Student: The target is a PTS EIIA type-1 domain-containing protein from Lactobacillaceae.

Target sequence: MTVIKKRVQIELPANSIYHVITNDRQMKIIIKCDDSSIYAPVAGRVIGYSKQNRTIDIITENSEVSLRMQLPAGVTEQITFYINLGERVTRGLKLADLKALSGDLSITTVNLDEHYHYEICKR

Starting binder: MKTFRLFAPLTPAELKRNLRHVRRLLLAEDPGLTDEDEIFRRIAVQYSDGLSQEEFDDLAEHIKEILQ

In silico complex, binder last:
């Protein structure tokens, strides 16, 4: 019997440099970004965001996978968010602009009940 | 959020599922996090902007249920 594994495609900016860190509980992607715009890596719904913590949480359409984007640190000035809680997003939709970049963007993924294969692709 | 941030209506089941995801994301970030009051606070930060007091009380009840 062959088990068909489900896949989640995570889209990163063209020309980005990234590496993946895996442990018992998560996959984390560290992305060196030279673009001040932040784009949705998956299709889904925004389930939370925080200006204080500089995070955006997205759940995929099937609700089995979610991710948290940790935005780059170092800018004490404004993040401009273009999203609202509960908003449906498509891959590549602009989510935010930053005034200046410092540090890396990171994406942490979790799934609730099933194992998924994550496929990273570039725009 | 003043009055318009709850953009999509959620059923109670959808809200609980979303909160389980947020809890999992927090624990992935901080695996030693066991203090229920701190877990409550961190989950609430993700959802509380723009809620009326009644909506916040309902949210708080669902968070406590998930922390059981």
């Amino acid at each position: 019997m062959t088990v068909i594994k489900k896949r989640v495609q995570i889209e990163l900016p063209a020309n980005s440099i990234y590496h993946v860190i895996t442990n018992d509980r998560q996959m984390k992607i560290i992305i060196k970004c030279d673009d001040s715009s932040i784009y949705a890596p998956v299709a889904g719904r925004v389930i939370g965001y925080s200006k204080q913590n500089r995070t955006i949480d997205i759940i995929t359409e099937n609700s089995e996978v979610s991710l948290r984007m940790q935005l780059p640190a170092g800018v004490t000035e404004q993040i401009t968010f273009y999203i609202n809680l509960g908003e449906r997003v498509t891959r590549g939709l602009k989510l935010a602009d930053l005034k200046a970049l410092s540090g890396d963007l990171s994406i942490t993924t979790v799934n609730l009940d099933e194992h998924y294969h994550y496929e990273i692709c570039k725009r | 959020m003043k009055t318009f941030r709850l953009f999509a209506p959620l059923t109670p089941a959808e809200l609980k599922r979303n909160l389980r995801h947020v809890r999992r994301l927090l624990l992935a970030e901080d695996p030693g996090l066991t203090d229920e009051d701190e877990i409550f606070r961190r989950i609430a930060v993700q959802y509380s902007d723009g809620l009326s007091q009644e909506e916040f009380d309902d949210l708080a009840e669902h968070i406590k249920e998930i922390l059981q």

All structures and binding outcomes here are computed predictions, not measurements.

The first step is Leu25Glu, in the binder's first helix, where leucine rests against target Asp57, Ser66, Leu67, Arg68 and Val110. Does it qualify as an improvement?

Tutor: It doesn't; predicted binding falls sharply, and no reliable pose emerges. Burying a negative charge near target Asp57 is probably costly.

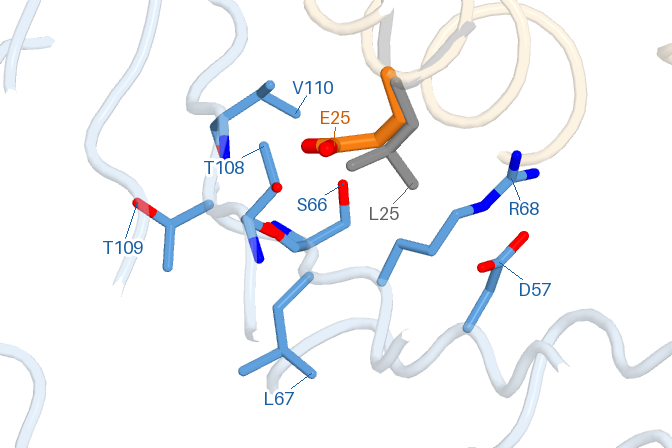
Leu25Glu overlaid on the parent's pose, with the old side chain gray, the new one orange, and target residues, including Asp57 and Arg68, blue. In every panel, a dashed line is a polar contact in that particular model; the text goes by what most predictions agree on, which may be fewer bonds.

Student: With Leu25Tyr at the same spot, does binding go down?

Tutor: Yes, steeply in the prediction, with no dependable placement of the binder. The ring may be too bulky here.

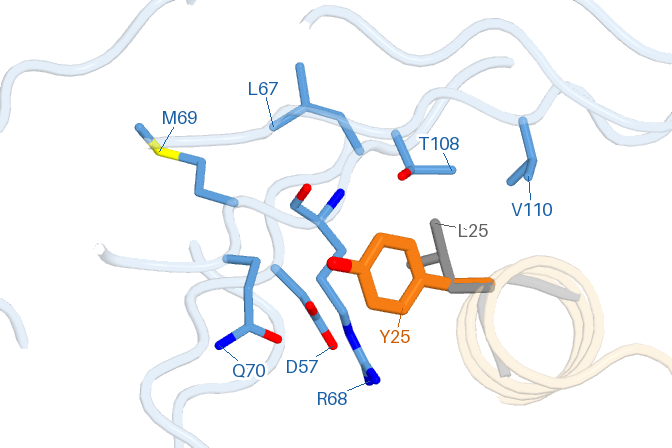
Leu25Tyr overlaid on the parent's pose, near target Arg68 and Gln70.

Student: Binder Asn18, in the same helix, touches target Ile47. Will the target be held less tightly after Asn18Glu?

Tutor: Yes, far less tightly, as modelled. The pose is uncertain, but a longer, charged side chain plausibly suits that hydrophobic neighbor poorly.

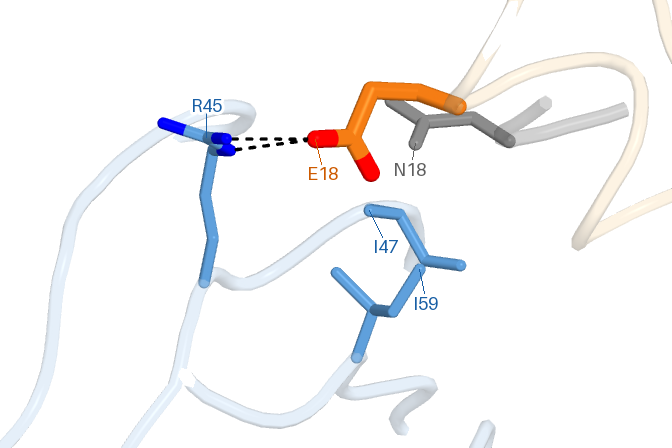
Asn18Glu beside target Arg45, Ile47 and Ile59.

Student: Back at the leucine lying against target Leu67 and its neighbors, does Leu25Ile count as a gain?

Tutor: It doesn't; predicted binding is flat. Isoleucine keeps leucine's partners except Leu67, suggesting that a hydrophobic side chain of equal size can serve.

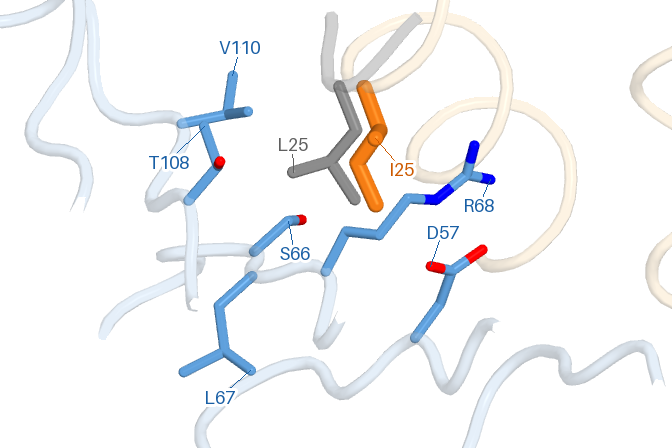
Leu25Ile among target Asp57, Ser66, Arg68 and Val110.

Student: Binder His21, in the first helix, hydrogen-bonds to target Ser66 and the Ser63 backbone, and touches Ile59, Glu64, Val65 and Leu112. Does binding drop with His21Leu?

Tutor: Yes, it is predicted to drop, and no trustworthy pose appears. Leucine's side chain cannot form those hydrogen bonds, which probably matters.

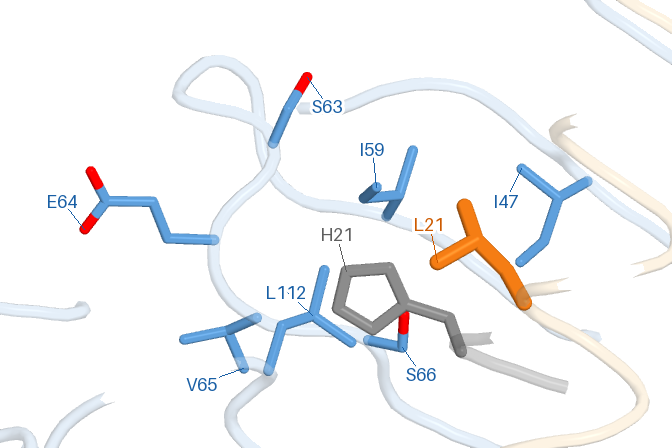
His21Leu near target Ile59, Ser63 and Ser66.

Student: A turn along, binder Arg24 lies against target Val110 and Leu112 and hydrogen-bonds to the Asn111 and Leu112 backbone. Will Arg24Ala loosen binding?

Tutor: No, binding is predicted to tighten, so this becomes the parent. Alanine only grazes Val110 and Leu112, while binder Gln46 gains contact with target Gly48. Removing the long side chain may let the binder settle better.

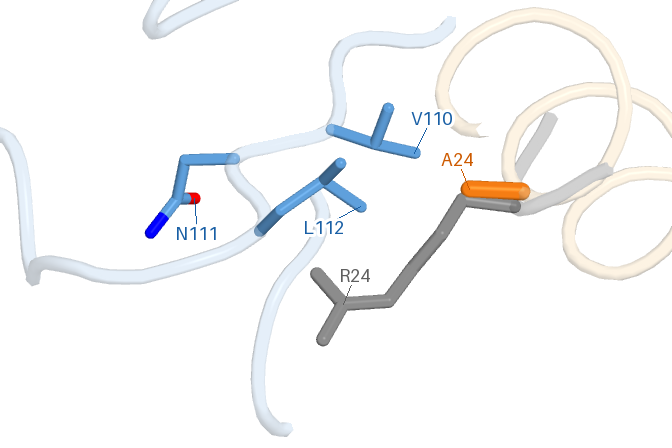
Arg24Ala beside target Val110, Asn111 and Leu112.

Student: Leu25Val shortens the side chain facing target Asp57, Arg68 and Val110. Is it worth keeping?

Tutor: It isn't; expected binding falls heavily, with no convincing pose. Since isoleucine is tolerated, valine is probably too short to fill the site.

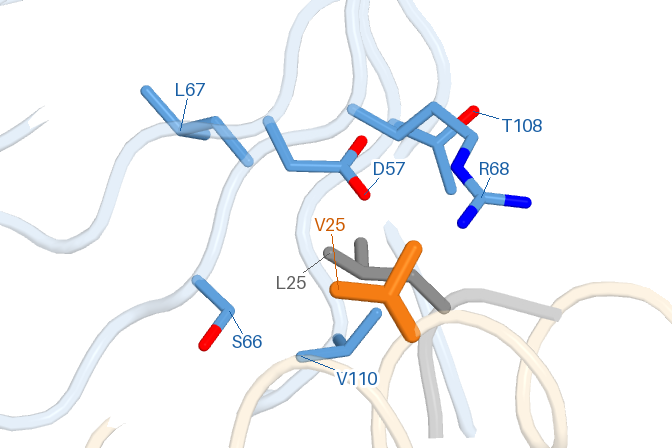
Leu25Val among target Asp57, Arg68 and Val110.

Student: Asn18Gly removes the side chain touching target Ile47. Does binding decline?

Tutor: Yes, the predicted decline is large. Glycine scarcely reaches target Ile47 and Ile59, and binder Leu25 loses target Asp57, Ser66 and Leu67. New contacts with target Arg45 and Gly86 apparently cannot compensate, and glycine may also destabilize the helix.

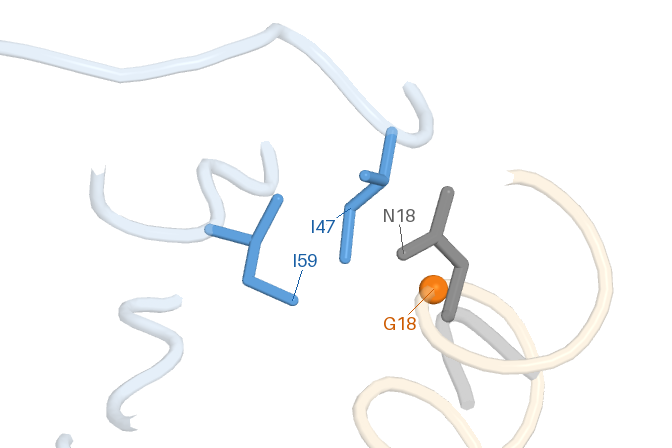
Asn18Gly near target Ile47 and Ile59.

Student: Binder Ala28, in the first helix, just brushes target Gln26, Thr108 and Val110. Will the hold be weaker after Ala28Leu?

Tutor: No, about equal in the model, so the parent stays. Leucine meets Thr108 and Val110, but the pose shifts and binder Asn18 and Val22 leave target Ile47. Gains and losses may cancel.

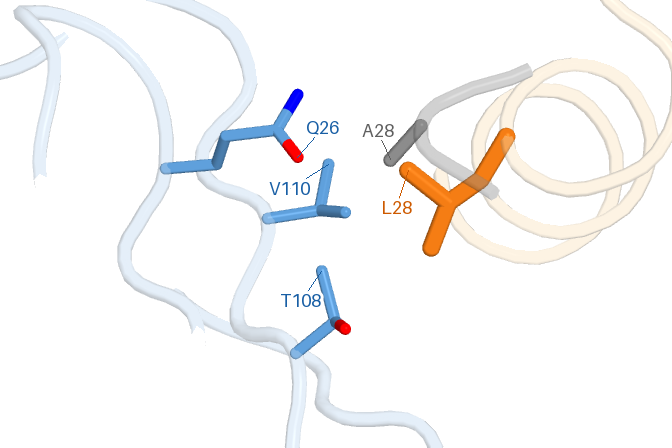
Ala28Leu facing target Gln26, Thr108 and Val110.

Student: Does Ala28Asn, at that same lightly touching position, qualify as better?

Tutor: It doesn't; computed binding is much worse. Asparagine touches target Val110, which hardly explains the drop, though burying a polar amide could be unfavorable.

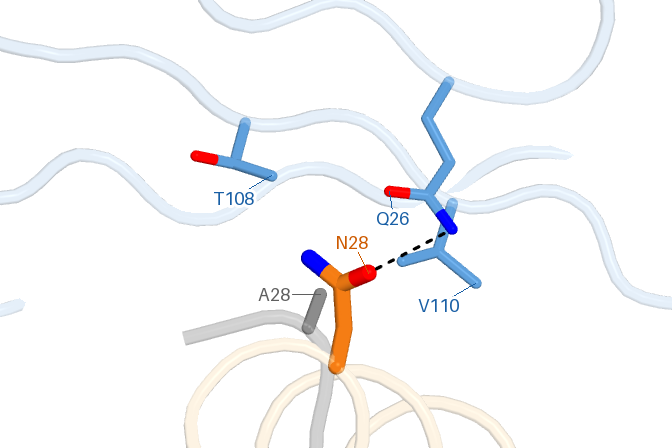
Ala28Asn facing target Gln26, Thr108 and Val110.

Student: His21Gln replaces the histidine bonded to target Ser63 and Ser66. Does binding go down?

Tutor: Yes, a long way in the prediction, leaving no reliable pose. Polarity alone seems insufficient without the ring's geometry.

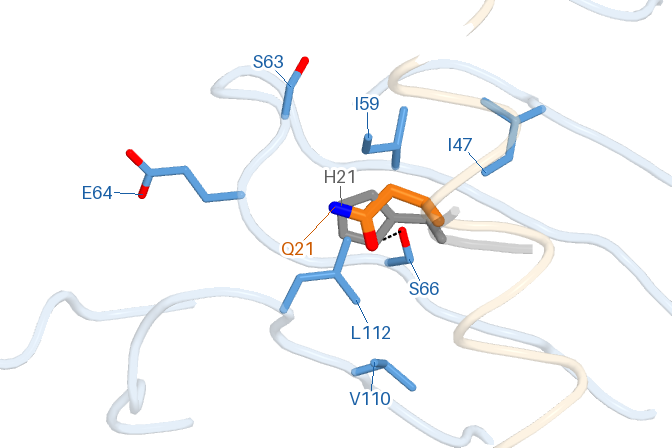
His21Gln near target Ile59, Ser63 and Ser66.

Student: Binder Leu26, in the first helix, leans on target Arg68. Will the target be bound less tightly after Leu26Val?

Tutor: No, much more tightly by prediction, and this becomes the parent. Valine hardly touches Arg68, but binder Gln46 gains hydrogen bonds to target Thr55 and, backbone to backbone, Tyr49. Binder Asp49 also meets that tyrosine. The smaller side chain may let the second helix seat more closely.

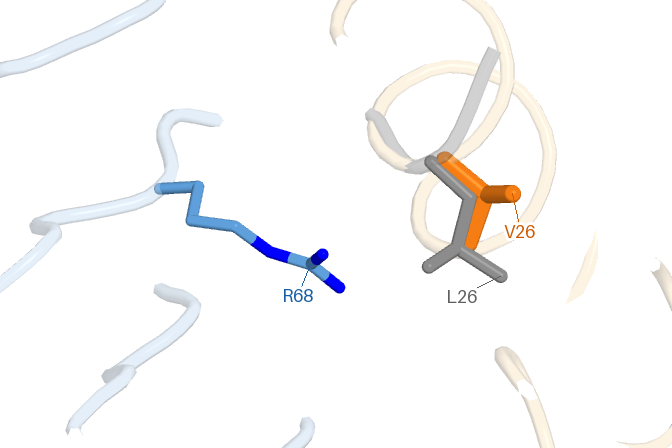
Leu26Val beside target Arg68.

Student: Binder Gly32 sits in a loop with no lasting target contact. Does Gly32Asp earn a place?

Tutor: It doesn't; predicted binding is level. Aspartate finds no steady partner either, presumably being too far away.

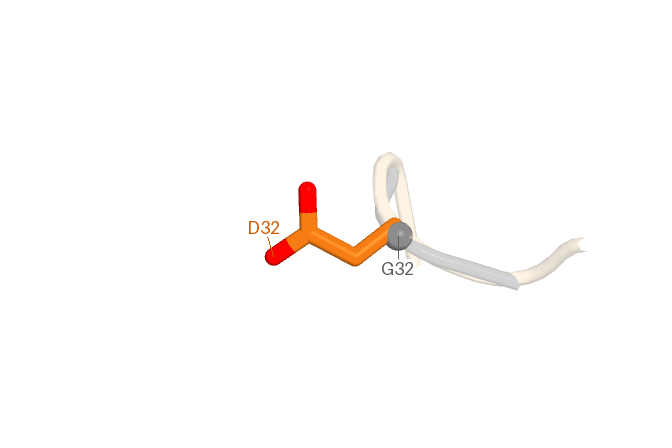
Gly32Asp, with no target residue close enough to draw.

Student: Binder loop residue Phe7 touches target Asn84, Leu85 and Gly86. Does binding fall with Phe7Leu?

Tutor: No, it stays level in the model. Leucine makes no persistent contact, so the ring's contacts seem dispensable.

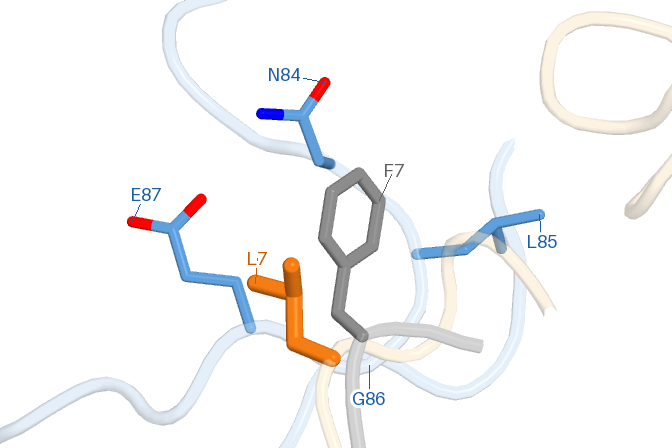
Phe7Leu near target Asn84, Leu85 and Gly86.

Student: Returning to the histidine bonded to target Ser63 and Ser66, will His21Ile weaken the grip?

Tutor: Yes, greatly, as computed. Isoleucine contacts target Ile47 and Ile59, but the hydrogen bonds vanish and binder Leu25 loses target Ser66. Hydrophobic contact appears to be a poor substitute.

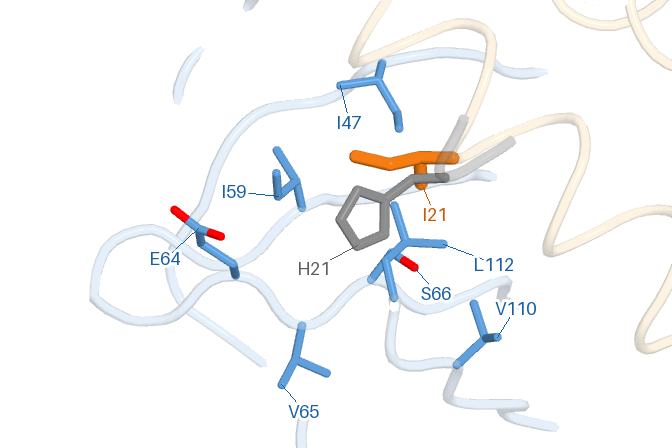
His21Ile among target Ile47, Ile59 and Ser66.

Student: Binder Ala8, in a loop, skims target Arg45. Is Ala8Glu an improvement?

Tutor: It isn't; expected binding is flat. Despite the opposite charges, glutamate makes no steady contact, perhaps remaining in solvent.

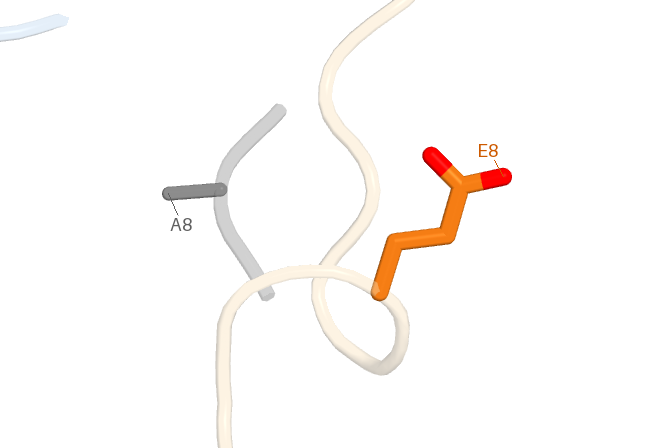
Ala8Glu with the parent overlaid on the new pose and no target residue close enough to draw.

Student: Nearby binder loop residue Leu10 has no stable target contact. Does binding decrease after Leu10Phe?

Tutor: No, predicted binding rises instead, making this the parent. The ring nestles against target Arg45, Ile47, Leu85 and Gly86, probably reaching a patch that leucine doesn't fill. Arg45 also gains a hydrogen bond to the binder's Pro9 backbone and a salt bridge with binder Glu14.

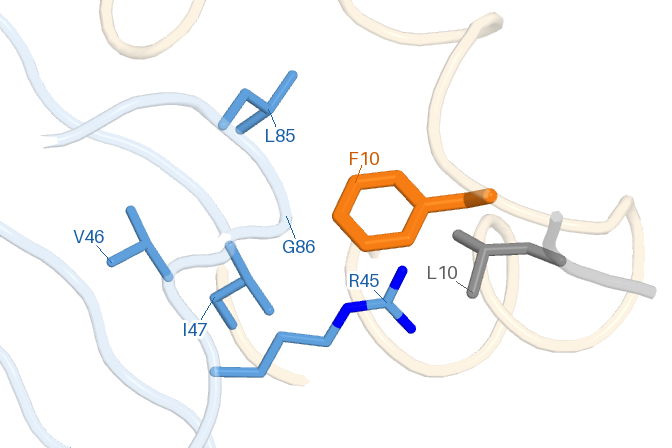
Leu10Phe among target Arg45, Ile47, Leu85 and Gly86.

Student: Binder Arg5, in a loop, lies against target Tyr49 and hydrogen-bonds to it. Will binding be looser after Arg5Pro?

Tutor: No, about equally tight in the prediction, so the parent stays. Proline loses those contacts, while binder Leu6 picks up target Leu85, possibly compensating.

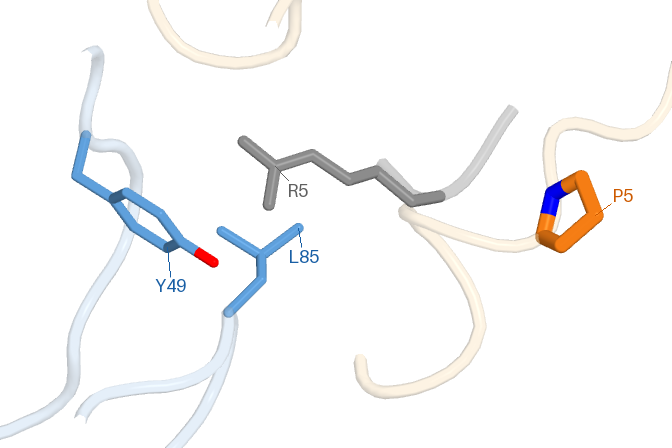
Arg5Pro near target Tyr49 and Leu85.

Student: Which design ranks best overall?

Tutor: The one carrying Leu10Phe+Arg24Ala+Leu26Val, which is predicted to bind far better than the start.

Its sequence: MKTFRLFAPFTPAELKRNLRHVRALVLAEDPGLTDEDEIFRRIAVQYSDGLSQEEFDDLAEHIKEILQ

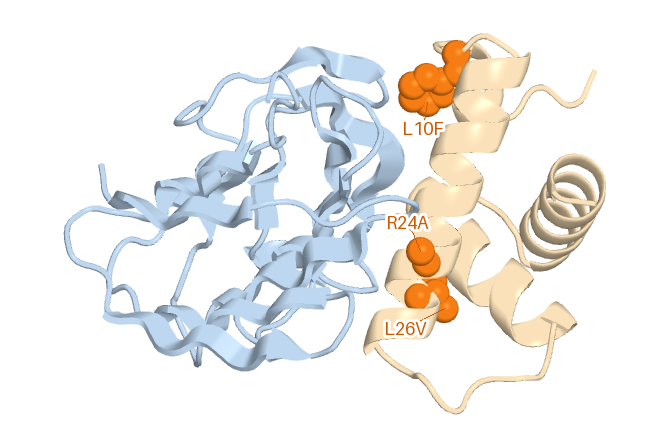
The final complex, with the target pale blue, the binder pale orange, and the Leu10Phe, Arg24Ala and Leu26Val side chains as orange spheres.

Student: What does this target want from a binder?

Tutor: The predictions favor a first helix anchored by His21, hydrogen-bonded to target Ser63 and Ser66, with Asn18 against target Ile47 and leucine or isoleucine at binder position 25. They prefer the smaller alanine at 24 and valine at 26, and phenylalanine at loop position 10 for the patch around target Arg45 and Leu85. In the modelled second helix, Gln46 and Tyr47 hydrogen-bond to the backbone of target Tyr49 and Ile47, though no replacement tests them.

The predictions argue against leucine, isoleucine or glutamine at binder position 21, glutamate or glycine at 18, glutamate, tyrosine or valine at 25, and asparagine at 28. The loop replacements at 5, 7, 8 and 32 make little predicted difference.